# Fitting a nanobody to a DivIVA domain-containing protein

This site on an Actinomycetes DivIVA domain-containing protein mixes acidic, basic and hydrophobic side chains across helices and a loop. A binder must cover the nonpolar surface without stranding charged groups away from water or a partner.

Target sequence: MSQYFQVGKVDLWNPSNRVAELFVRTSEAVAPLVGVPTGIGPMRADDYEIDLDVFVGFVDALVSQYRRSSHPILRSLLEGFLATALVLVDRADRDLPALRADAPLDPRDVSVGADGISPLGDAERLKQLAVAQARAMPR

Starting nanobody: QVQLQESGGGLVQPGGSLRLSCAASGFTDSIQVMRWYRQAPGEEREFVAFIRMLLGTTNYADSVKGRFTISRDNGKNTLYLQMNSLKPEDTAVYFCVALLDQRGESWGQGTQVTVSS

Folding the sequences together gives this model.
């Protein structure tokens, strides 16, 4: 059985029920990191309606958190969800300010290693993961 | 506000190639998607290809898939359409289109492509 994530009449993704539920529950689990609503509505007739502006704001805030973090576990826990969410934002014809090359970084998030190796979350890495995941994300 | 200017059109024999360019200026950070459309005389405009800015995702009309390639310059106000294995049916005015923030669109003037013996 499968479910749809939709914006109005546009289907963005048609995962299995299990994968859809995991994505929704993961969004709820990470939402407190950024303190904003997810934009993913309740399931109705095997569909989730996405409030696009709210969802884009949620994903952008998480991307900003990812890019400001030198904590490797935080980055790792966010990457799978963010890569999947980026595919949805891309399919909805939207961009994310936090992924632009000139997105500002908080100076307090600068890496602290003696050789400069405490890396922050890398926008190009997220984009590459999203491109790869899109191949497994039927519409 | 975004302005688009196409170039690279011309006359070419069947089986030949052309590369169209579309130069974007103005508030180019507002561009979400870039598209090529074409219109032959007496026909409606036809989608050709798009590229989305977020991930670089591309898509093509079935009639051009495998023959045309959409791309953009990294630096990065120029959209390209590489057209190979051209057929008389590809004869049209080709338009560059930018889909902007807030669902606005900006259109170029078009460039003529003619495929004829």

Numbering is sequential along each chain, not an antibody scheme. Initially, the binder's CDR2 gathers around target Asp90, while CDR1 meets the target loop from Asp93 to Asp95. Each mutant is made from, and compared with, the best binder so far, called the template. All structures and outcomes here are computed predictions, unverified by measurement.

## 1. Positions 57 and 99

If the binder changes threonine 57 to asparagine and leucine 99 to lysine, its complex is predicted to form far less readily. Thr57 in CDR2 hydrogen-bonds to target Asp90, while Leu99 in CDR3 only grazes target Asp93. Asparagine may miss that bond, but the mutant has no reliable pose to check.

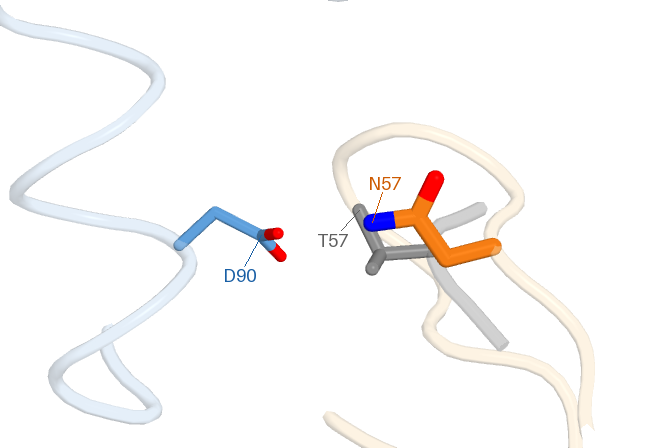
Threonine 57 to asparagine beside target Asp90, with the old side chain gray, the new orange and the target blue. Dashes in these pictures mark polar contacts in a single prediction; the text follows the consensus of the predictions, so the two can differ.

## 2. Positions 29, 35, 52 and 99

With aspartate 29 to glycine, arginine 35 to tryptophan, arginine 52 to serine and leucine 99 to isoleucine, predicted affinity comes out far behind the template's. No clear binding mode emerges. Serine cannot reproduce the salt bridges from binder Arg52 to target Asp90 and Asp93, one plausible cost.

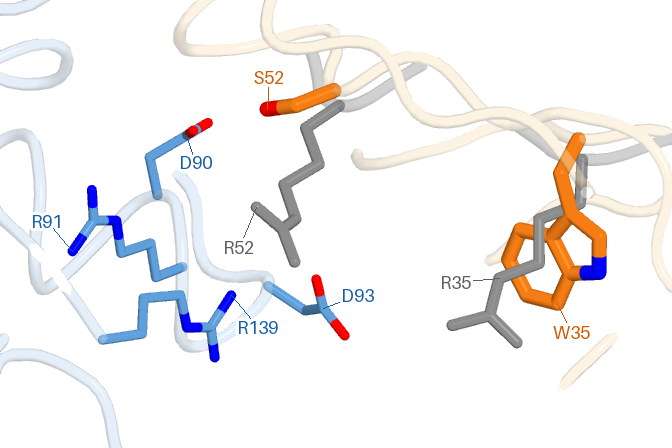
Arginine 52 to serine and arginine 35 to tryptophan, overlaid on the template's pose near target Asp90 and Asp93.

## 3. Positions 29, 54, 57 and 99

If we introduce aspartate 29 to isoleucine, leucine 54 to asparagine, threonine 57 to glycine and leucine 99 to isoleucine, we expect much looser binding. Binder Leu54 nestles against target Val89 and Leu96, probably poor company for a polar amide, and glycine lacks Thr57's hydroxyl. The mutant's placement is uncertain.

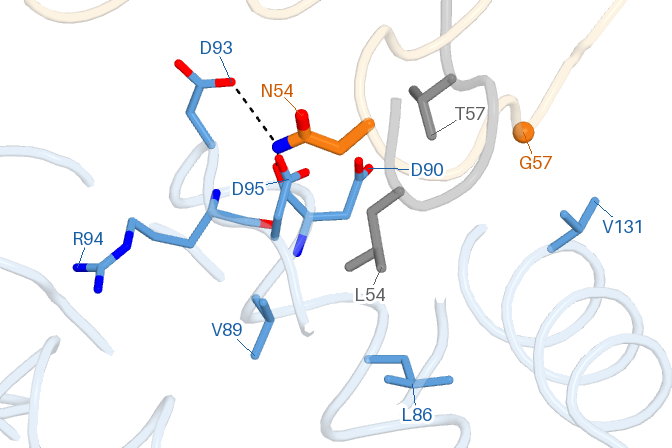
Leucine 54 to asparagine and threonine 57 to glycine near target Val89 and Asp90.

## 4. Positions 32 and 101

Changing glutamine 32 to valine and aspartate 101 to arginine seems to help predicted binding. In CDR1, Val32 gives up glutamine's hydrogen bond to the backbone of target Asp95 but lies along target Asp93, Arg94 and Asp95. In CDR3, where aspartate had no lasting contact, Arg101 forms a salt bridge with target Asp95, despite nearby target Arg100. Either gain could matter, and this mutant becomes the template.

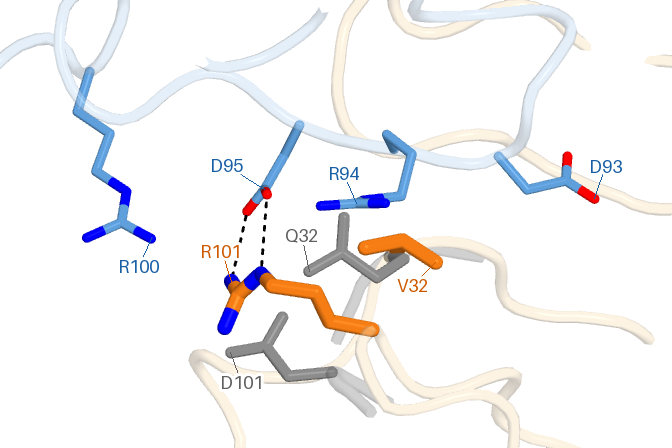
Glutamine 32 to valine and aspartate 101 to arginine with target Asp93, Arg94, Asp95 and Arg100.

## 5. Positions 32 and 55

After valine 32 to threonine and leucine 55 to valine, the modelled complex forms far less readily, without a settled pose. Binder Leu55 reaches target Leu86, Val87, Lys127 and Ala130 on the helices. Valine may fall short, while threonine adds polarity where Val32 meets the target loop.

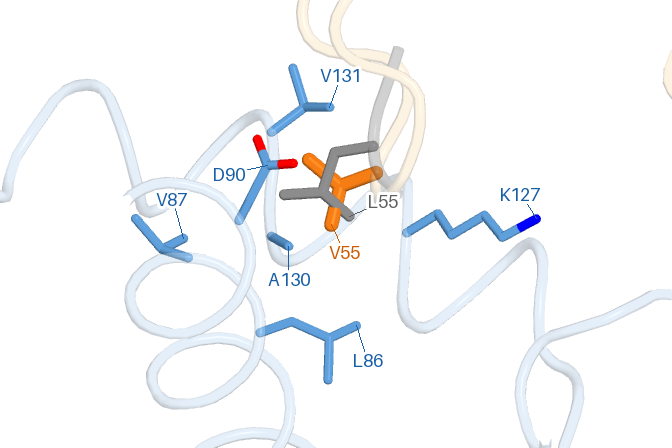
Leucine 55 to valine among target Leu86, Val87, Lys127 and Ala130.

## 6. Positions 29, 54, 55 and 57

The mutant combining aspartate 29 to alanine, leucine 54 to glutamate, leucine 55 to aspartate and threonine 57 to glycine falls far behind in computed affinity. Its contacts are unresolved, but carboxylates replacing both CDR2 leucines would likely sacrifice hydrophobic packing and repel target Asp90.

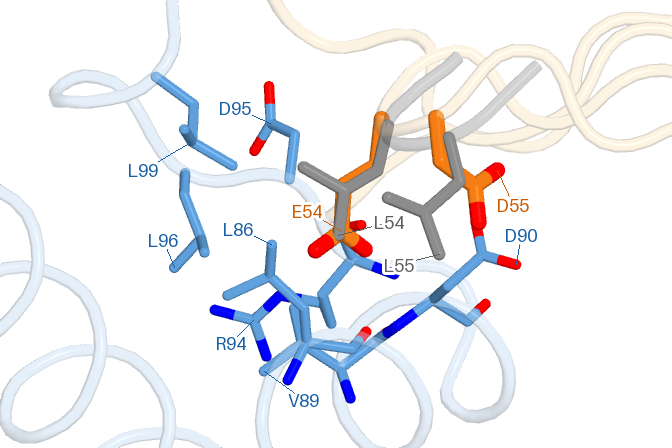
Leucine 55 to aspartate and leucine 54 to glutamate, overlaid on the template's pose near target Leu86, Val89 and Asp90.

## 7. Positions 29, 54, 55 and 101

With aspartate 29 to asparagine, leucine 54 to glycine, leucine 55 to phenylalanine and arginine 101 to lysine, we expect much weaker binding. No dependable pose results. Lysine keeps the charge, but glycine leaves no side chain against target Val89 and Leu96, a possible cause.

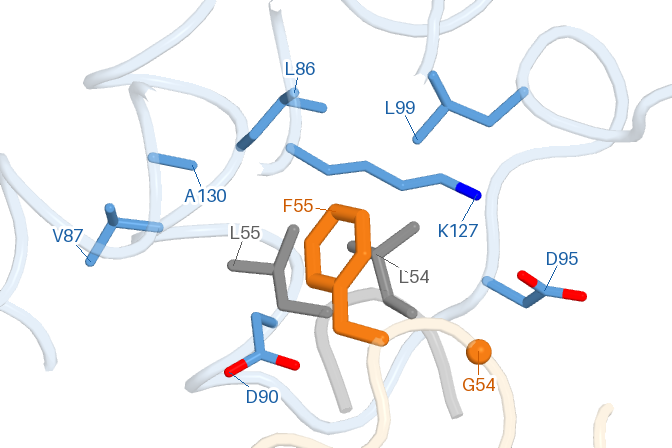
Leucine 55 to phenylalanine and leucine 54 to glycine near target Leu86, Asp90 and Ala130.

## 8. Positions 52, 53, 58 and 104

Together, arginine 52 to lysine, methionine 53 to asparagine, threonine 58 to isoleucine and glycine 104 to threonine are predicted to help. Binder Lys52 loses arginine's salt bridge to target Asp90 but retains the hydrogen bond to its backbone and the bridge to target Asp93. It also sheds a potentially repulsive approach to target Arg139.

Binder Asn53 gains a hydrogen bond to target Asp95, and binder Arg35 now pairs with target Asp93; positions 58 and 104 make no stable contact. Better charge matching may explain the gain. All four substitutions enter the template.

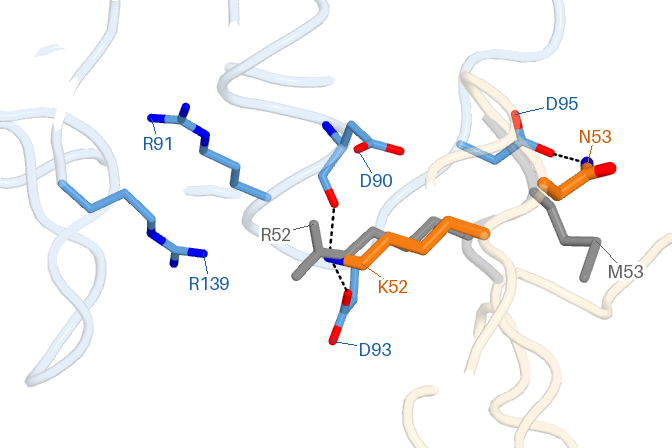
Arginine 52 to lysine and methionine 53 to asparagine with target Asp90, Asp93, Asp95 and Arg139.

## 9. Positions 29, 33, 54 and 55

If the binder takes aspartate 29 to serine, valine 33 to phenylalanine, leucine 54 to lysine and leucine 55 to phenylalanine, the complex is predicted to form much less readily. Its geometry is unclear. Lysine would bring charge against target Val89 and Leu96, and a ring may crowd binder Val33's place beside target Asp93.

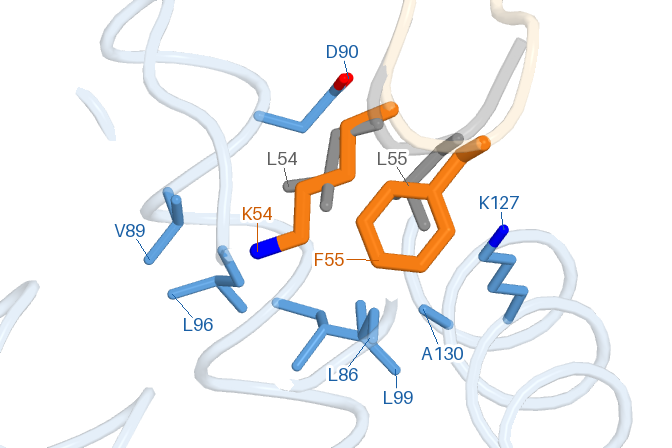
Leucine 55 to phenylalanine and leucine 54 to lysine, overlaid on the template's pose near target Leu86, Val89 and Leu96.

## 10. Positions 35, 52, 54 and 55

With arginine 35 to phenylalanine, lysine 52 to arginine, leucine 54 to phenylalanine and leucine 55 to tryptophan, modelled affinity trails the template's badly. The binder cannot be placed reliably. Its Phe35 cannot form a salt bridge with target Asp93, and the CDR2 aromatics may be too bulky.

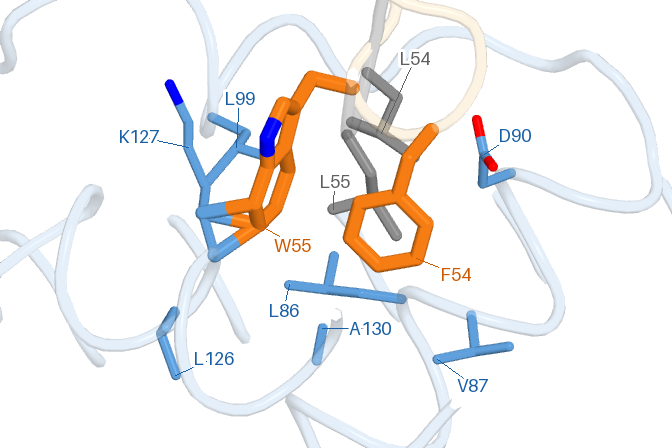
Leucine 55 to tryptophan and leucine 54 to phenylalanine near target Leu86, Asp90 and Lys127.

## 11. Positions 35, 53, 55 and 101

Introducing arginine 35 to lysine, asparagine 53 to aspartate, leucine 55 to methionine and arginine 101 to methionine gives much looser predicted binding. Both methionines find packing, but the salt bridges from binder positions 35 and 101 disappear. Binder Asp53 also faces target Asp95 with a like charge instead of a hydrogen bond, suggesting an electrostatic penalty.

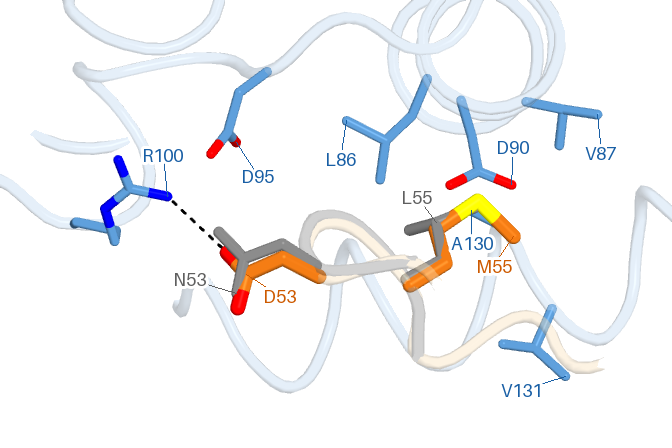
Leucine 55 to methionine and asparagine 53 to aspartate with target Val87, Asp95 and Val131.

## 12. Positions 28, 29, 53 and 102

Changing threonine 28 to valine, aspartate 29 to serine, asparagine 53 to serine and glutamine 102 to aspartate appears to help modelled binding. The contacts do not explain why: binder Ser53 loses the hydrogen bond to target Asp95, Ser29 only brushes the target, and Val28 and Asp102 make no consistent contact. This mutant becomes the template.

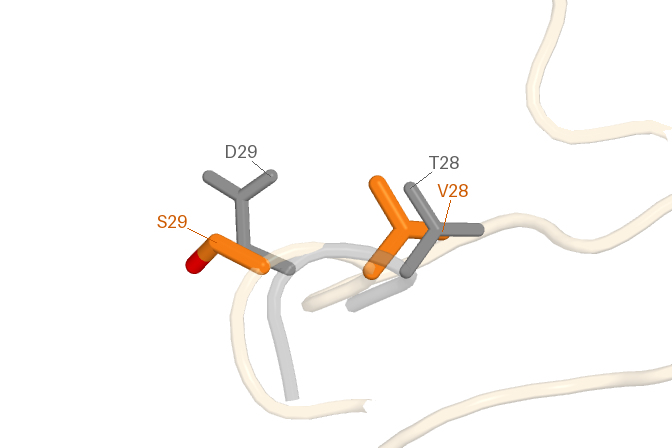
Aspartate 29 to serine and threonine 28 to valine, with no target residue close enough to draw.

## 13. Positions 29, 32, 54 and 103

After serine 29 to threonine, valine 32 to glutamine, leucine 54 to histidine and arginine 103 to leucine, the complex is expected to form far less readily. No convincing pose appears. Removing binder Arg103's charge near target Arg94 might ease repulsion, but disturbed packing at binder positions 32 and 54 may outweigh that.

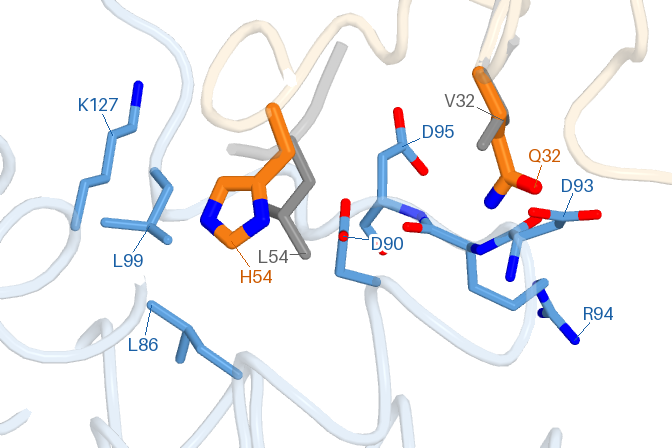
Leucine 54 to histidine and valine 32 to glutamine, overlaid on the template's pose near target Asp90, Arg94 and Asp95.

## 14. Positions 32, 52, 101 and 104

Reverting valine 32 to glutamine, lysine 52 to arginine, arginine 101 to aspartate and threonine 104 to glycine leaves predicted affinity far behind. Binder Gln32 regains its bond to the target backbone and Arg52 its bridge to target Asp90. These apparently cannot offset the other changes, including the lost bridge to target Asp95 and renewed proximity to target Arg139.

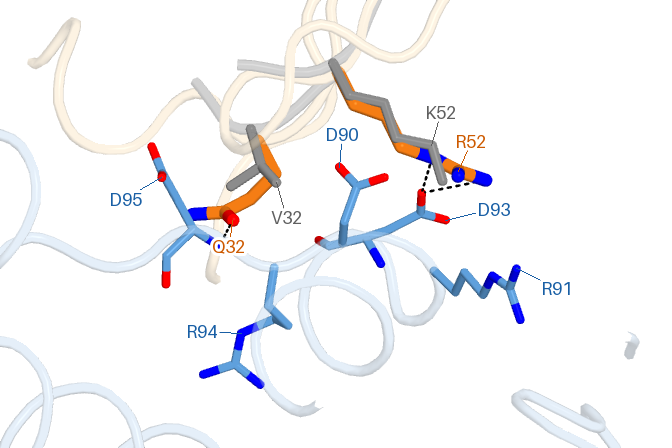
Lysine 52 to arginine and valine 32 to glutamine with target Asp90, Asp93 and Asp95.

## 15. Positions 32 and 55

If we introduce valine 32 to phenylalanine and leucine 55 to tyrosine, we expect far looser binding. Large rings may fit poorly where the aliphatic side chains meet the target's loop and helices, though no trustworthy pose shows this.

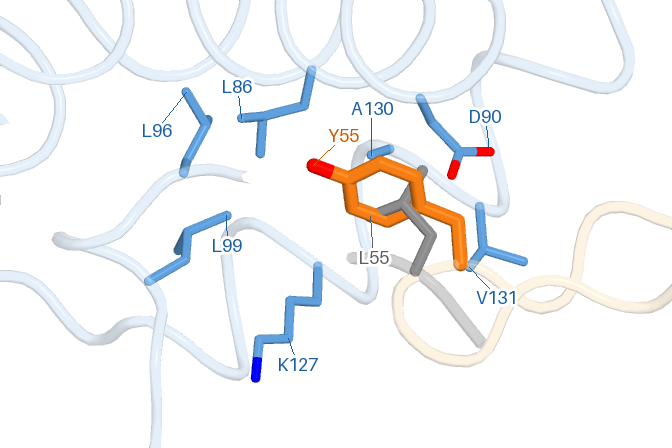
Leucine 55 to tyrosine near target Leu86, Asp90, Lys127 and Ala130.

## 16. Positions 31, 55, 57 and 101

Together, isoleucine 31 to histidine, leucine 55 to tyrosine, threonine 57 to arginine and arginine 101 to histidine are predicted to hurt greatly. The binder adopts a different pose. Its His31, at a formerly marginal position, hydrogen-bonds to target Asp60, and its Arg57 pairs with target Asp90. However, binder Tyr55 leaves target Leu86 and Lys127, and binder His101 lacks the bridge to target Asp95. The new contacts seem a poor exchange.

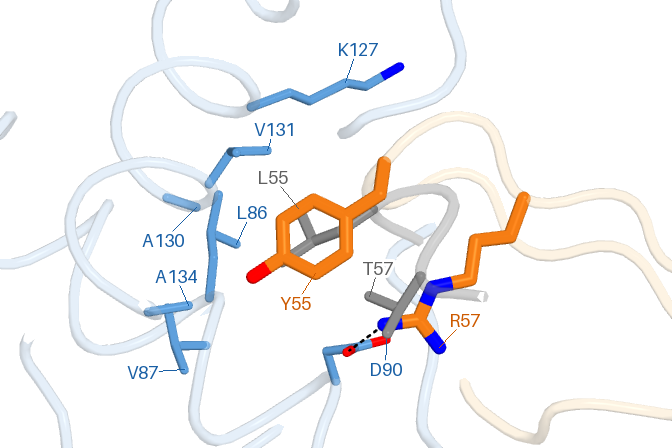
Leucine 55 to tyrosine and threonine 57 to arginine with target Asp90, Ala130 and Val131.

## 17. Positions 55, 57, 101 and 103

With leucine 55 to arginine, threonine 57 to methionine, arginine 101 to tyrosine and arginine 103 to isoleucine, the computed complex forms much less readily. Its arrangement is undetermined. Target Asp90 and Asp95 would each lose a partner, and binder Arg55 may repel target Lys127.

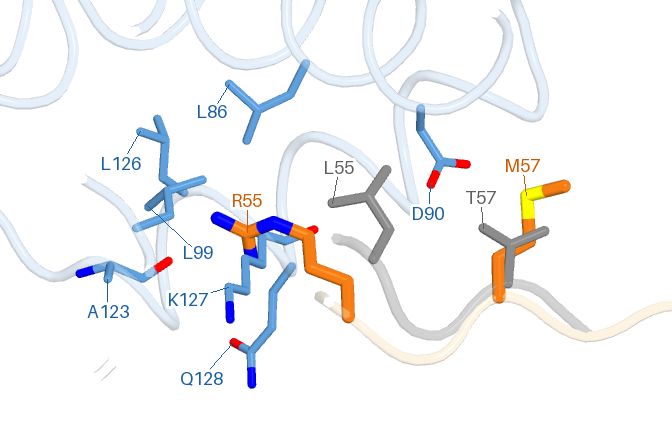
Leucine 55 to arginine and threonine 57 to methionine, overlaid on the template's pose near target Asp90 and Lys127.

## 18. Positions 32 and 55

With valine 32 to proline and leucine 55 to phenylalanine, predicted affinity comes out behind the template's. Binder Phe55 extends its packing to target Val87 and Val131, so a ring can fit here. But binder Pro32 touches only target Arg94, and binder Arg35 and Arg101 lose their salt bridges. New hydrogen bonds from binder Ser30 and Ser53 to target Asp95 apparently do not compensate.

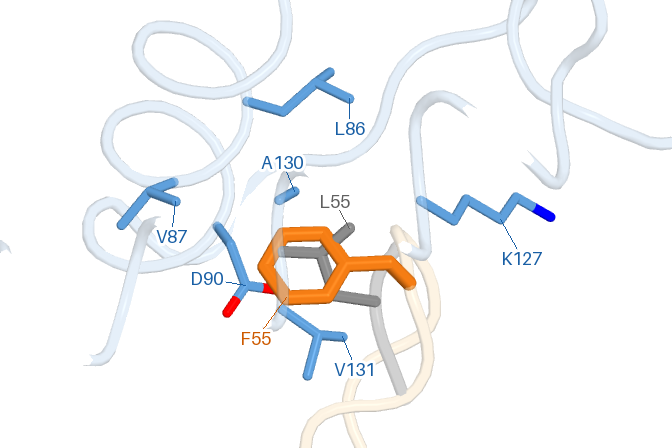
Leucine 55 to phenylalanine among target Leu86, Val87, Ala130 and Val131.

## What this target wants

The best design is mutant 12, which builds on mutants 4 and 8 and is predicted to bind far better than the starting nanobody.

Final sequence: QVQLQESGGGLVQPGGSLRLSCAASGFVSSIVVMRWYRQAPGEEREFVAFIKSLLGTINYADSVKGRFTISRDNGKNTLYLQMNSLKPEDTAVYFCVALLRDRTESWGQGTQVTVSS

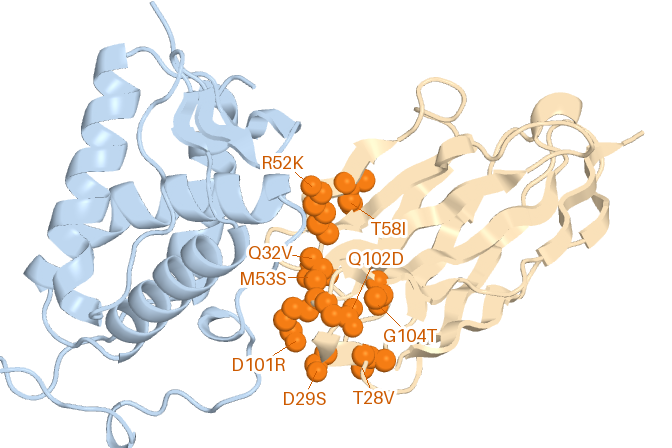
The final complex, with the target pale blue, the binder pale orange and side chains differing from the start as orange spheres.

The predictions favor aliphatic packing surrounded by partners for the target's aspartates. Binder Leu54 covers target Val89 and Leu96, while binder Leu55 spans target Leu86, Lys127 and Ala130. The binder's compact Val32 and Val33, joined by its Leu99, rest on the target loop. Target Asp90 takes hydrogen bonds from binder Thr57 and Lys52, target Asp93 pairs with binder Lys52 and Arg35, and target Asp95 pairs with binder Arg101.

They disfavor combinations that shorten, enlarge or charge the CDR2 leucines, replace Val32 or Thr57, remove those salt bridges, or set acids beside the target's aspartates. Every mutant carries several substitutions, so these individual preferences remain inferences. Overall, the predictions favor preserving this network over trading parts of it for new contacts.